# Editing a minibinder against the DjlA N-terminal domain

The target is a co-chaperone DjlA N-terminal domain-containing protein from Aeromonadales.

Target sequence: MIKRLKQWLSGPKHEPPLPMQEEVAVAALLSEVMLADGVASNRERQQLESLLARLFGQTSAEVHDWLEQGRARQEEAVSLFEFTTHLKALPVPQREAILLALWQMALADGELDPQEEAIVRQVADLLYIPHSRYIRLKHQAEKPSGG

Starting binder sequence: SSSSAKLTKRSAAKILRGFLRLLLEWREQREEQYRREGEFTEENVRRASRFVFKMALGFVAALAEIAASQ

Modelled complex:
């Protein structure tokens, strides 16, 4: 039934390899992110699967299966260079929307330690977001929390 | 005309893959810092893992919104 996985391939003509390799790598890394008990509630896991389904044009059942298969796999080595190259190619408003979302999640419980803030700053630097916009986006994210 | 500037499924996958790698490397470095400082406890490790999950969720949500609105 499902022929999208590269390890099913013993013949040279069954499936295109490259798009499935990317999805498998993402699934493996996401599975590792969610590995520890108590990290994600069932509701948050379902939310993530729904977002992935919309992002990649798949059904929730397809995403669920995809994530289960990733749990069994070792992720291939991937250069962070591809991440920064593709991310920097996005228009400035989209790059700022990404950073705003990260600020919102970082501040969701009302407390942020300096090491957690440091990775948000690192991402902003990789996105070529100027300091003034970085600060503005932080203040924008703080409004819903009341400070 | 807009396809070269748009977030595609392939570029989204590459972007997400790299971001998740960055988060996991941060978690590893944070855990090493905890060990050096004598703070390597189940609570602190869980906090770092929880933060990584929240960042991943927010990042995927942002990508999904971008893809839907472009």
């Amino acid at each position: 039934m499902i022929k999208r996985l590269k390890q099913w391939l013993s013949g040279p003509k069954h499936e295109p390899p490259l798009p499935m390799q990317e999805e498998v790598a993402v699934a493996a890394l996401l599975s590792e992110v969610m590995l520890a008990d108590g990290v994600a509630s069932n509701r948050e896991r379902q939310q993530l699967e729904s977002l992935l389904a919309r992002l990649f044009g798949q059904t929730s059942a397809e995403v669920h299966d995809w994530l289960e298969q990733g749990r069994a796999r070792q992720e291939e080595a991937v250069s962070l260079f591809e991440f920064t190259t593709h991310l920097k190619a996005l228009p400035v408003p989209q790059r700022e929307a990404i950073l705003l979302a990260l600020w919102q999640m970082a501040l969701a419980d009302g407390e942020l330690d300096p090491q957690e803030e440091a990775i948000v700053r690192q991402v902003a630097d990789l996105l070529y977001i100027p300091h003034s916009r970085y600060i503005r986006l932080k203040h924008q994210a703080e409004k819903p929390s009341g400070g | 005309s807009s396809s070269s500037a748009k977030l595609t499924k392939r570029s989204a996958a590459k972007i997400l893959r790299g971001f998740l790698r960055l988060l996991l490397e941060w978690r590893e470095q944070r855990e090493e810092q905890y060990r050096r400082e004598g703070e390597f406890t189940e609570e602190n490790v869980r906090r770092a893992s929880r933060f990584v999950f929240k960042m991943a969720l927010g990042f995927v949500a942002a990508l999904a919104e971008i893809a839907a609105s472009q």

Every structure and every verdict on binding here comes from prediction, not measurement.

## Phe53Met

Relative to the starting design, would Phe53Met be expected to raise or lower binding? Neither; it likely leaves binding about the same.

On the binder's second helix, Phe53 rests against target Val33, Met34, Val39, Ala40 and Glu44. Methionine keeps all of these but Val33, suggesting that this patch does not need an aromatic ring. The starting sequence remains the working design.

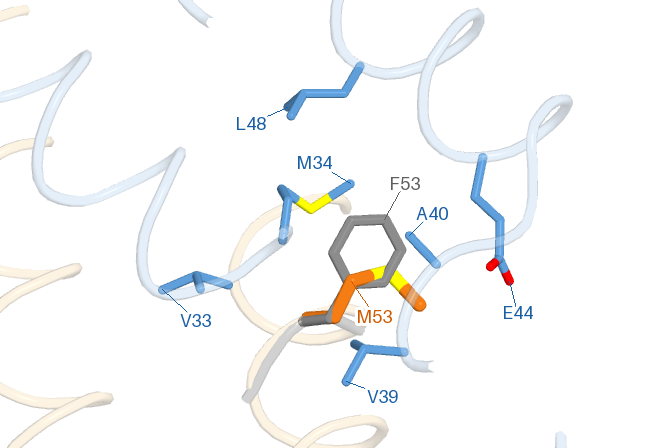
Phe53Met, with the old side chain in gray, the new one in orange, and target residues including Val33, Met34 and Val39 in blue. The close-ups each come from a single predicted structure, whose polar contacts are dashed; a bond that most other predictions lack is treated as absent in the text.

## Ala62Leu

What is Ala62Leu predicted to do to the interaction? It loosens it, so the edit is dropped.

Binder Ala62, in the second helix, touches target Ile98, and leucine reaches Ala101 as well. Elsewhere, though, binder Arg17 loses its salt bridge to target Glu22. The added bulk may shift how the binder sits.

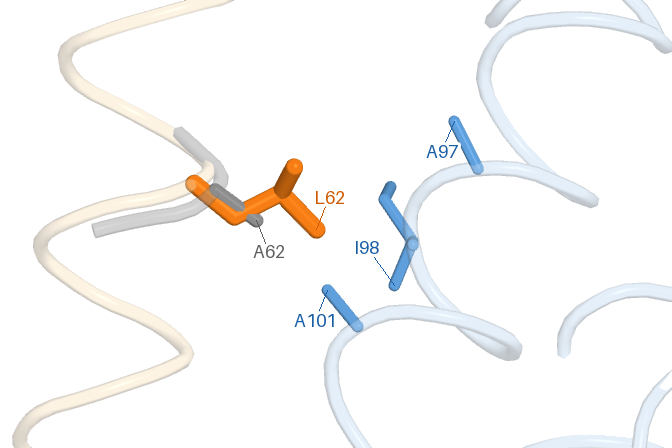
Ala62Leu beside target Ala97, Ile98 and Ala101.

## Arg17Asn and Gln70Ser

With Arg17Asn and Gln70Ser, would this be a poorer binder? Yes, a far poorer one by prediction.

In the binder's first helix, Arg17 forms salt bridges with target Glu22 and Glu75 and lies along Ala25, Leu29 and Val78. The binder's terminal Gln70 only grazes target Gln94. The variant cannot be placed reliably on the target. Losing the long, charged arginine is the likelier cause, though the edits are not tested separately.

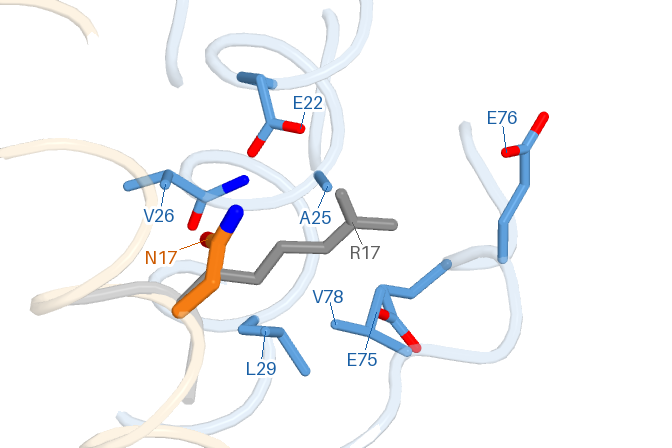
Arg17Asn, overlaid on the working design's pose, near target Glu22, Leu29 and Glu75.

## Val52Ala

Is complex formation favored or disfavored by Val52Ala? Strongly favored, in the model, and the edit enters the working design.

Binder Val52, in the second helix, presses on target Val33, which alanine hardly reaches. Meanwhile, binder Phe51 gains target Leu112, binder Leu22 gains target Gln122, and binder Arg27 trades its salt bridge with target Glu32 for a backbone hydrogen bond. Valine may crowd this spot, with the smaller residue letting both helices settle.

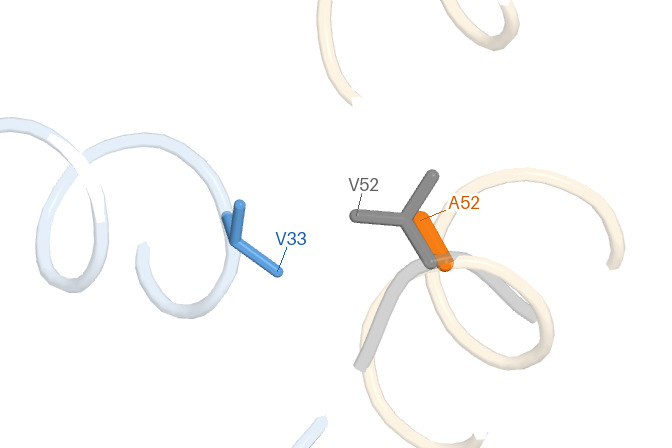
Val52Ala opposite target Val33.

## Leu20Pro

Does Leu20Pro improve predicted binding, or is it a liability? It is a severe liability.

Binder Leu20 covers target Leu29 and Leu30 from the middle of the first helix. With proline, no trustworthy bound arrangement emerges. Proline cannot donate a backbone hydrogen bond, so it probably distorts the helix as well as giving up leucine's packing.

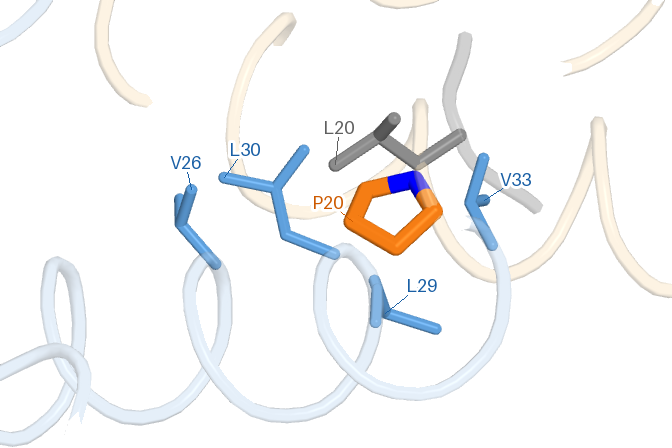
Leu20Pro, overlaid on the working design's pose, near target Leu29 and Leu30.

## Lys54Glu

Does the Lys54Glu variant retain, exceed or fall short of the working design's predicted binding? It falls short.

Binder Lys54, in the second helix, leans on target Met105 and forms a salt bridge with Asp109. Glutamate keeps the methionine contact but puts a negative charge beside the aspartate, probably turning attraction into repulsion.

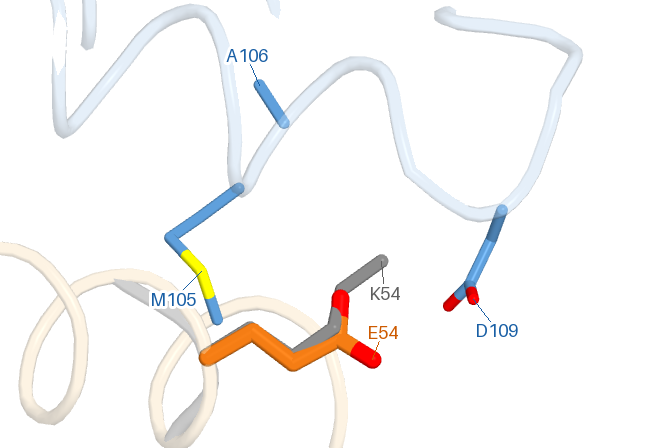
Lys54Glu next to target Met105 and Asp109.

## Phe53Ile and Ala67Val

Would Phe53Ile with Ala67Val be expected to raise or lower binding? Neither, most likely, and the pair is not kept.

At binder position 53, isoleucine holds target Met34, Val39 and Ala40, gaining Val33 and losing Glu44. Near the end of the binder's second helix, Val67 firms up a faint contact with target Leu55. Position 53 again appears to accept a different hydrophobic shape.

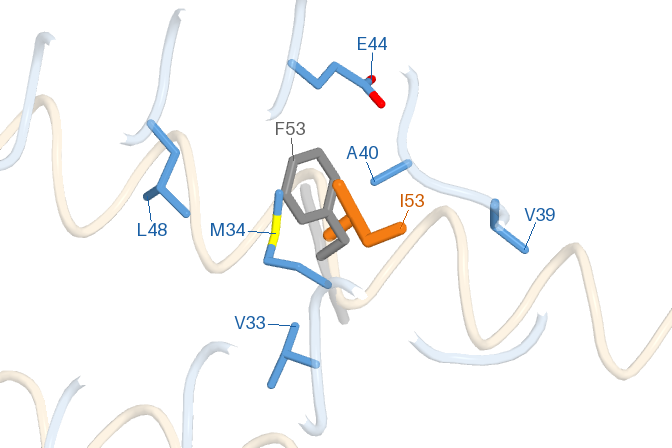
Phe53Ile among target Val33, Met34, Val39 and Glu44.

## Leu22Thr and Leu63Val

What do Leu22Thr and Leu63Val do to the modelled interaction? They loosen it.

In the first helix, binder Leu22 meets target Ile119 and Gln122, which threonine only brushes. In the second, binder position 63 touches target Leu55 with either side chain. The thinner packing at position 22 is a plausible cause, but both edits could contribute.

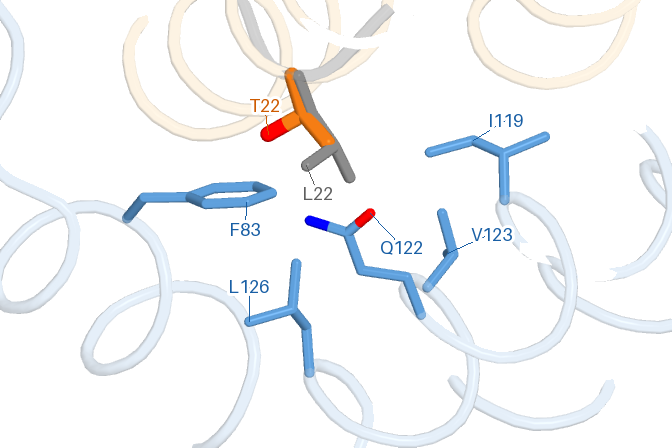
Leu22Thr near target Phe83, Ile119 and Gln122.

## Ser11His and Phe51Lys

Suppose Ser11His and Phe51Lys are present: is this a poorer binder? Yes, it is predicted to be much poorer.

Binder Phe51 nestles among target Ala106, Leu112, Glu116 and Ile119. Lysine abandons the hydrophobic partners for a salt bridge to target Asp113 and a hydrogen bond to Gln115. In the first helix, binder His11 makes less contact with target His86 than serine does. The new polar bonds apparently cannot repay the packing lost across the two sites.

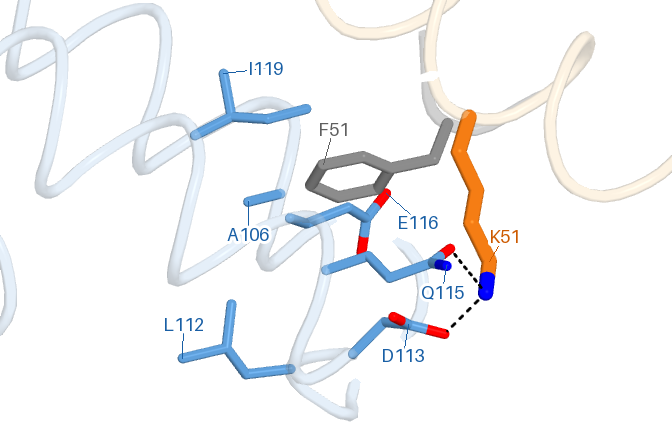
Phe51Lys with target Leu112, Asp113, Gln115 and Ile119.

## Leu20Ile and Lys54Phe

Do Leu20Ile and Lys54Phe favor or disfavor the complex? They are predicted to disfavor it.

Binder Ile20 still covers target Leu29 and Leu30. Binder Phe54 touches target Glu44 and Met105 but offers nothing polar to Asp109. That loss may explain the result, although isoleucine, less suited to a helix than leucine, could share the blame.

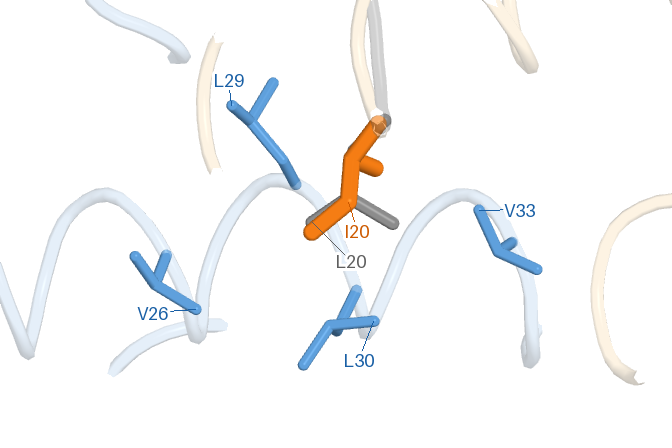
Leu20Ile against target Leu29 and Leu30.

## Arg27Ala and Phe51Trp

Are Arg27Ala and Phe51Trp an improvement or a liability? Together they are a major liability for computed binding.

In the first helix, binder Arg27 hydrogen-bonds to the backbone of target Glu32 and Val33; alanine cannot, and touches target Ile2 instead. Binder Trp51 keeps phenylalanine's partners, but binder Met55 loses target Leu102. The missing hydrogen bonds, crowding by the larger ring, or both may be responsible.

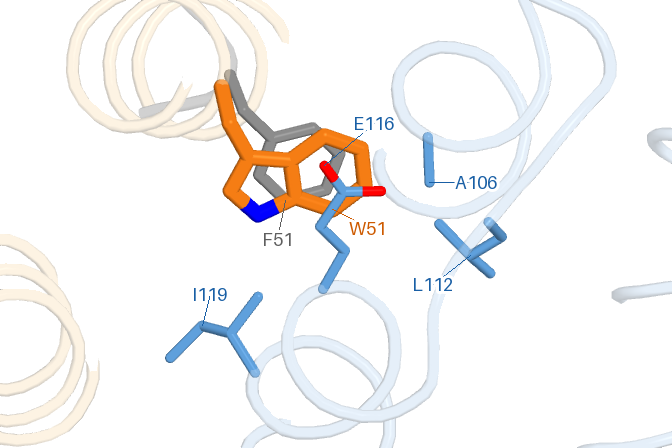
Phe51Trp among target Ala106, Leu112, Glu116 and Ile119.

## Leu16Glu and Met55Phe

With Leu16Glu and Met55Phe, does predicted binding match, exceed or fall short of the working design's? It falls far short.

Binder Leu16, in the first helix, contacts target Val26, while binder Met55, in the second, lies against target Leu102, Met105 and Ala106. The variant's placement is too uncertain to read new contacts. A charge on a nonpolar surface and a rigid ring replacing a flexible chain could each be costly.

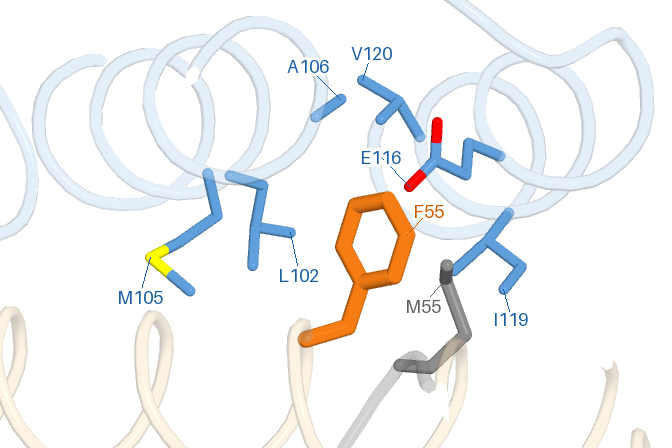
Met55Phe near target Leu102, Met105 and Ala106.

## Met55Trp and Ala64Glu

Should Met55Trp with Ala64Glu raise or lower expected binding? Lower it, most likely.

Binder Trp55 keeps methionine's partners and adds target Glu116, Ile119 and Val120. Further along that helix, binder Glu64 gains a salt bridge to target Arg54. However, binder Trp26 loses its hydrogen bond to target Gln115, and binder Arg30 its salt bridge to target Asp113. The bulky ring may displace the neighboring helix, though its effect is not isolated.

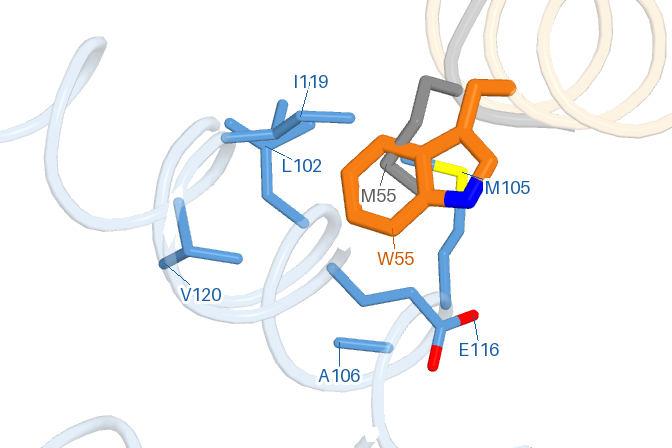
Met55Trp amid target Leu102, Met105, Glu116 and Ile119.

## Lys14Ala and Trp26Arg

What happens to the predicted interaction with Lys14Ala and Trp26Arg? Nothing notable; it holds, and the working design stays as it is.

Both edits lie in the first helix. Binder Ala14 gives up salt bridges to target Glu22 and Glu82. Binder Arg26 leaves target Gln115 and Glu116, keeps Ile119 and hydrogen-bonds to Gln122. New salt bridges, from binder Arg30 to target Glu116 and binder Arg50 to target Asp109, may offset the losses.

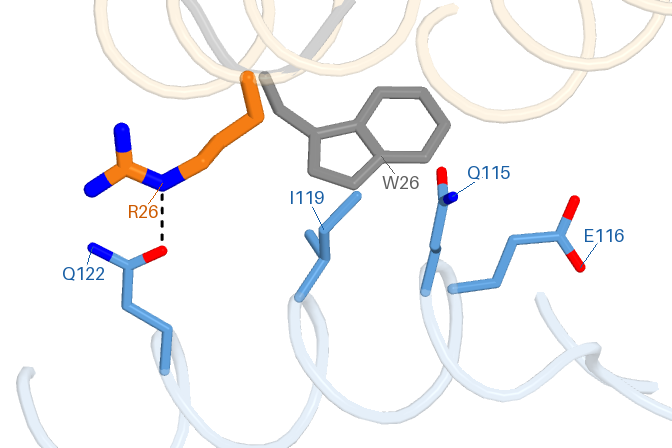
Trp26Arg beside target Gln115, Glu116, Ile119 and Gln122.

## Lys54Asn

Would Lys54Asn make this a poorer binder? No, it is predicted to be about as good, and the edit is not carried forward.

Binder Asn54 still touches target Met105 and replaces the salt bridge to Asp109 with a hydrogen bond, while binder Arg50 also pairs with that aspartate. Set beside the glutamate and phenylalanine variants, this suggests that position 54 needs a compatible polar group more than a positive charge.

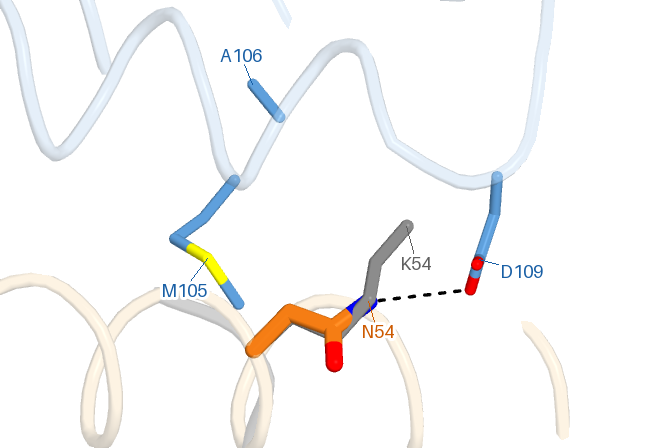
Lys54Asn facing target Met105 and Asp109.

## Trp26Gln

Is the modelled complex favored or disfavored by Trp26Gln? Disfavored.

Binder Trp26 spans target Gln115, Glu116 and Ile119 and hydrogen-bonds to the backbone of the first. Glutamine keeps only target Ile119 and bonds to Gln122, while binder Phe51 loses target Leu112. The ring's coverage seems useful. The arginine variant may escape this penalty through its charge, its companion edit or the rearranged salt bridges nearby.

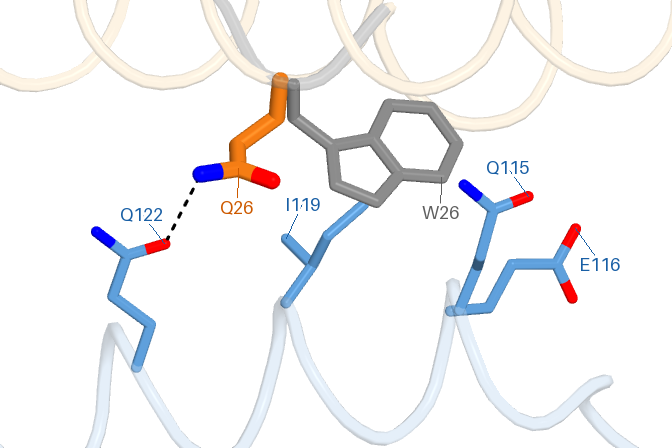
Trp26Gln alongside target Gln115, Ile119 and Gln122.

## Arg21Trp and Phe59Ile

Do Arg21Trp and Phe59Ile improve binding, or are they a liability? They improve predicted binding, and both join the working design.

In the first helix, binder Arg21 touches only target Val78, whereas tryptophan also covers Leu29 and Ala77. In the second, binder Ile59 keeps target Leu102 but releases Ile98, which binder Phe19 contacts in the new complex. Broader hydrophobic coverage and local repacking may both help; neither edit can be credited alone.

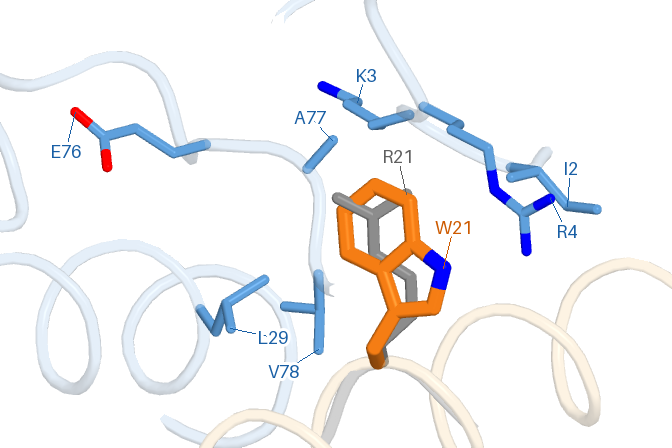
Arg21Trp against target Leu29, Ala77 and Val78.

## The resulting design

The best design overall carries Arg21Trp, Val52Ala and Phe59Ile. Its interface is confidently modelled, and its predicted binding is far better than at the start.

Final binder sequence: SSSSAKLTKRSAAKILRGFLWLLLEWREQREEQYRREGEFTEENVRRASRFAFKMALGIVAALAEIAASQ

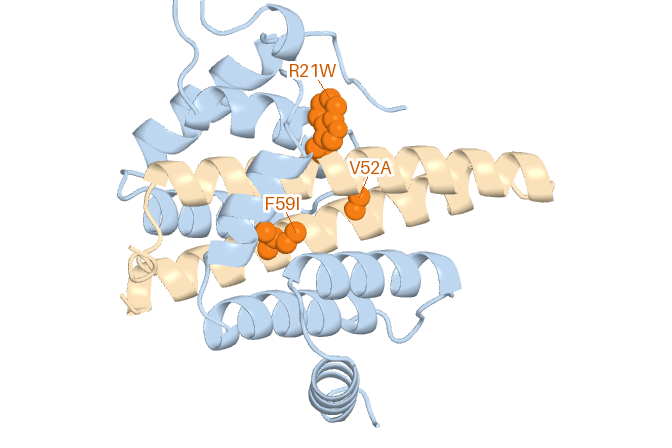
The whole final complex, with the target pale blue, the binder pale orange, and the side chains changed from the start as orange spheres.

## What this target wants

The predictions favor two helices that present a closely fitted hydrophobic face. On the binder, that means leucines at 16, 20 and 22, phenylalanine at 51, methionine at 55, and tryptophan at 21 together with isoleucine at 59, although several of these preferences rest on paired edits. Positions 52 and 62 do better with alanine than with the larger residues tried, while 53 accepts several hydrophobic shapes.

Around that face, the predictions favor polar partners for the target's acids and backbone: binder Arg17, probably Arg27, Trp26, and lysine or asparagine at 54. They argue against proline within the first helix, a negative charge beside target Asp109, charges at binder positions 16 and 51, and larger rings at 51 and 55. Extra local contacts can come at the price of useful ones elsewhere.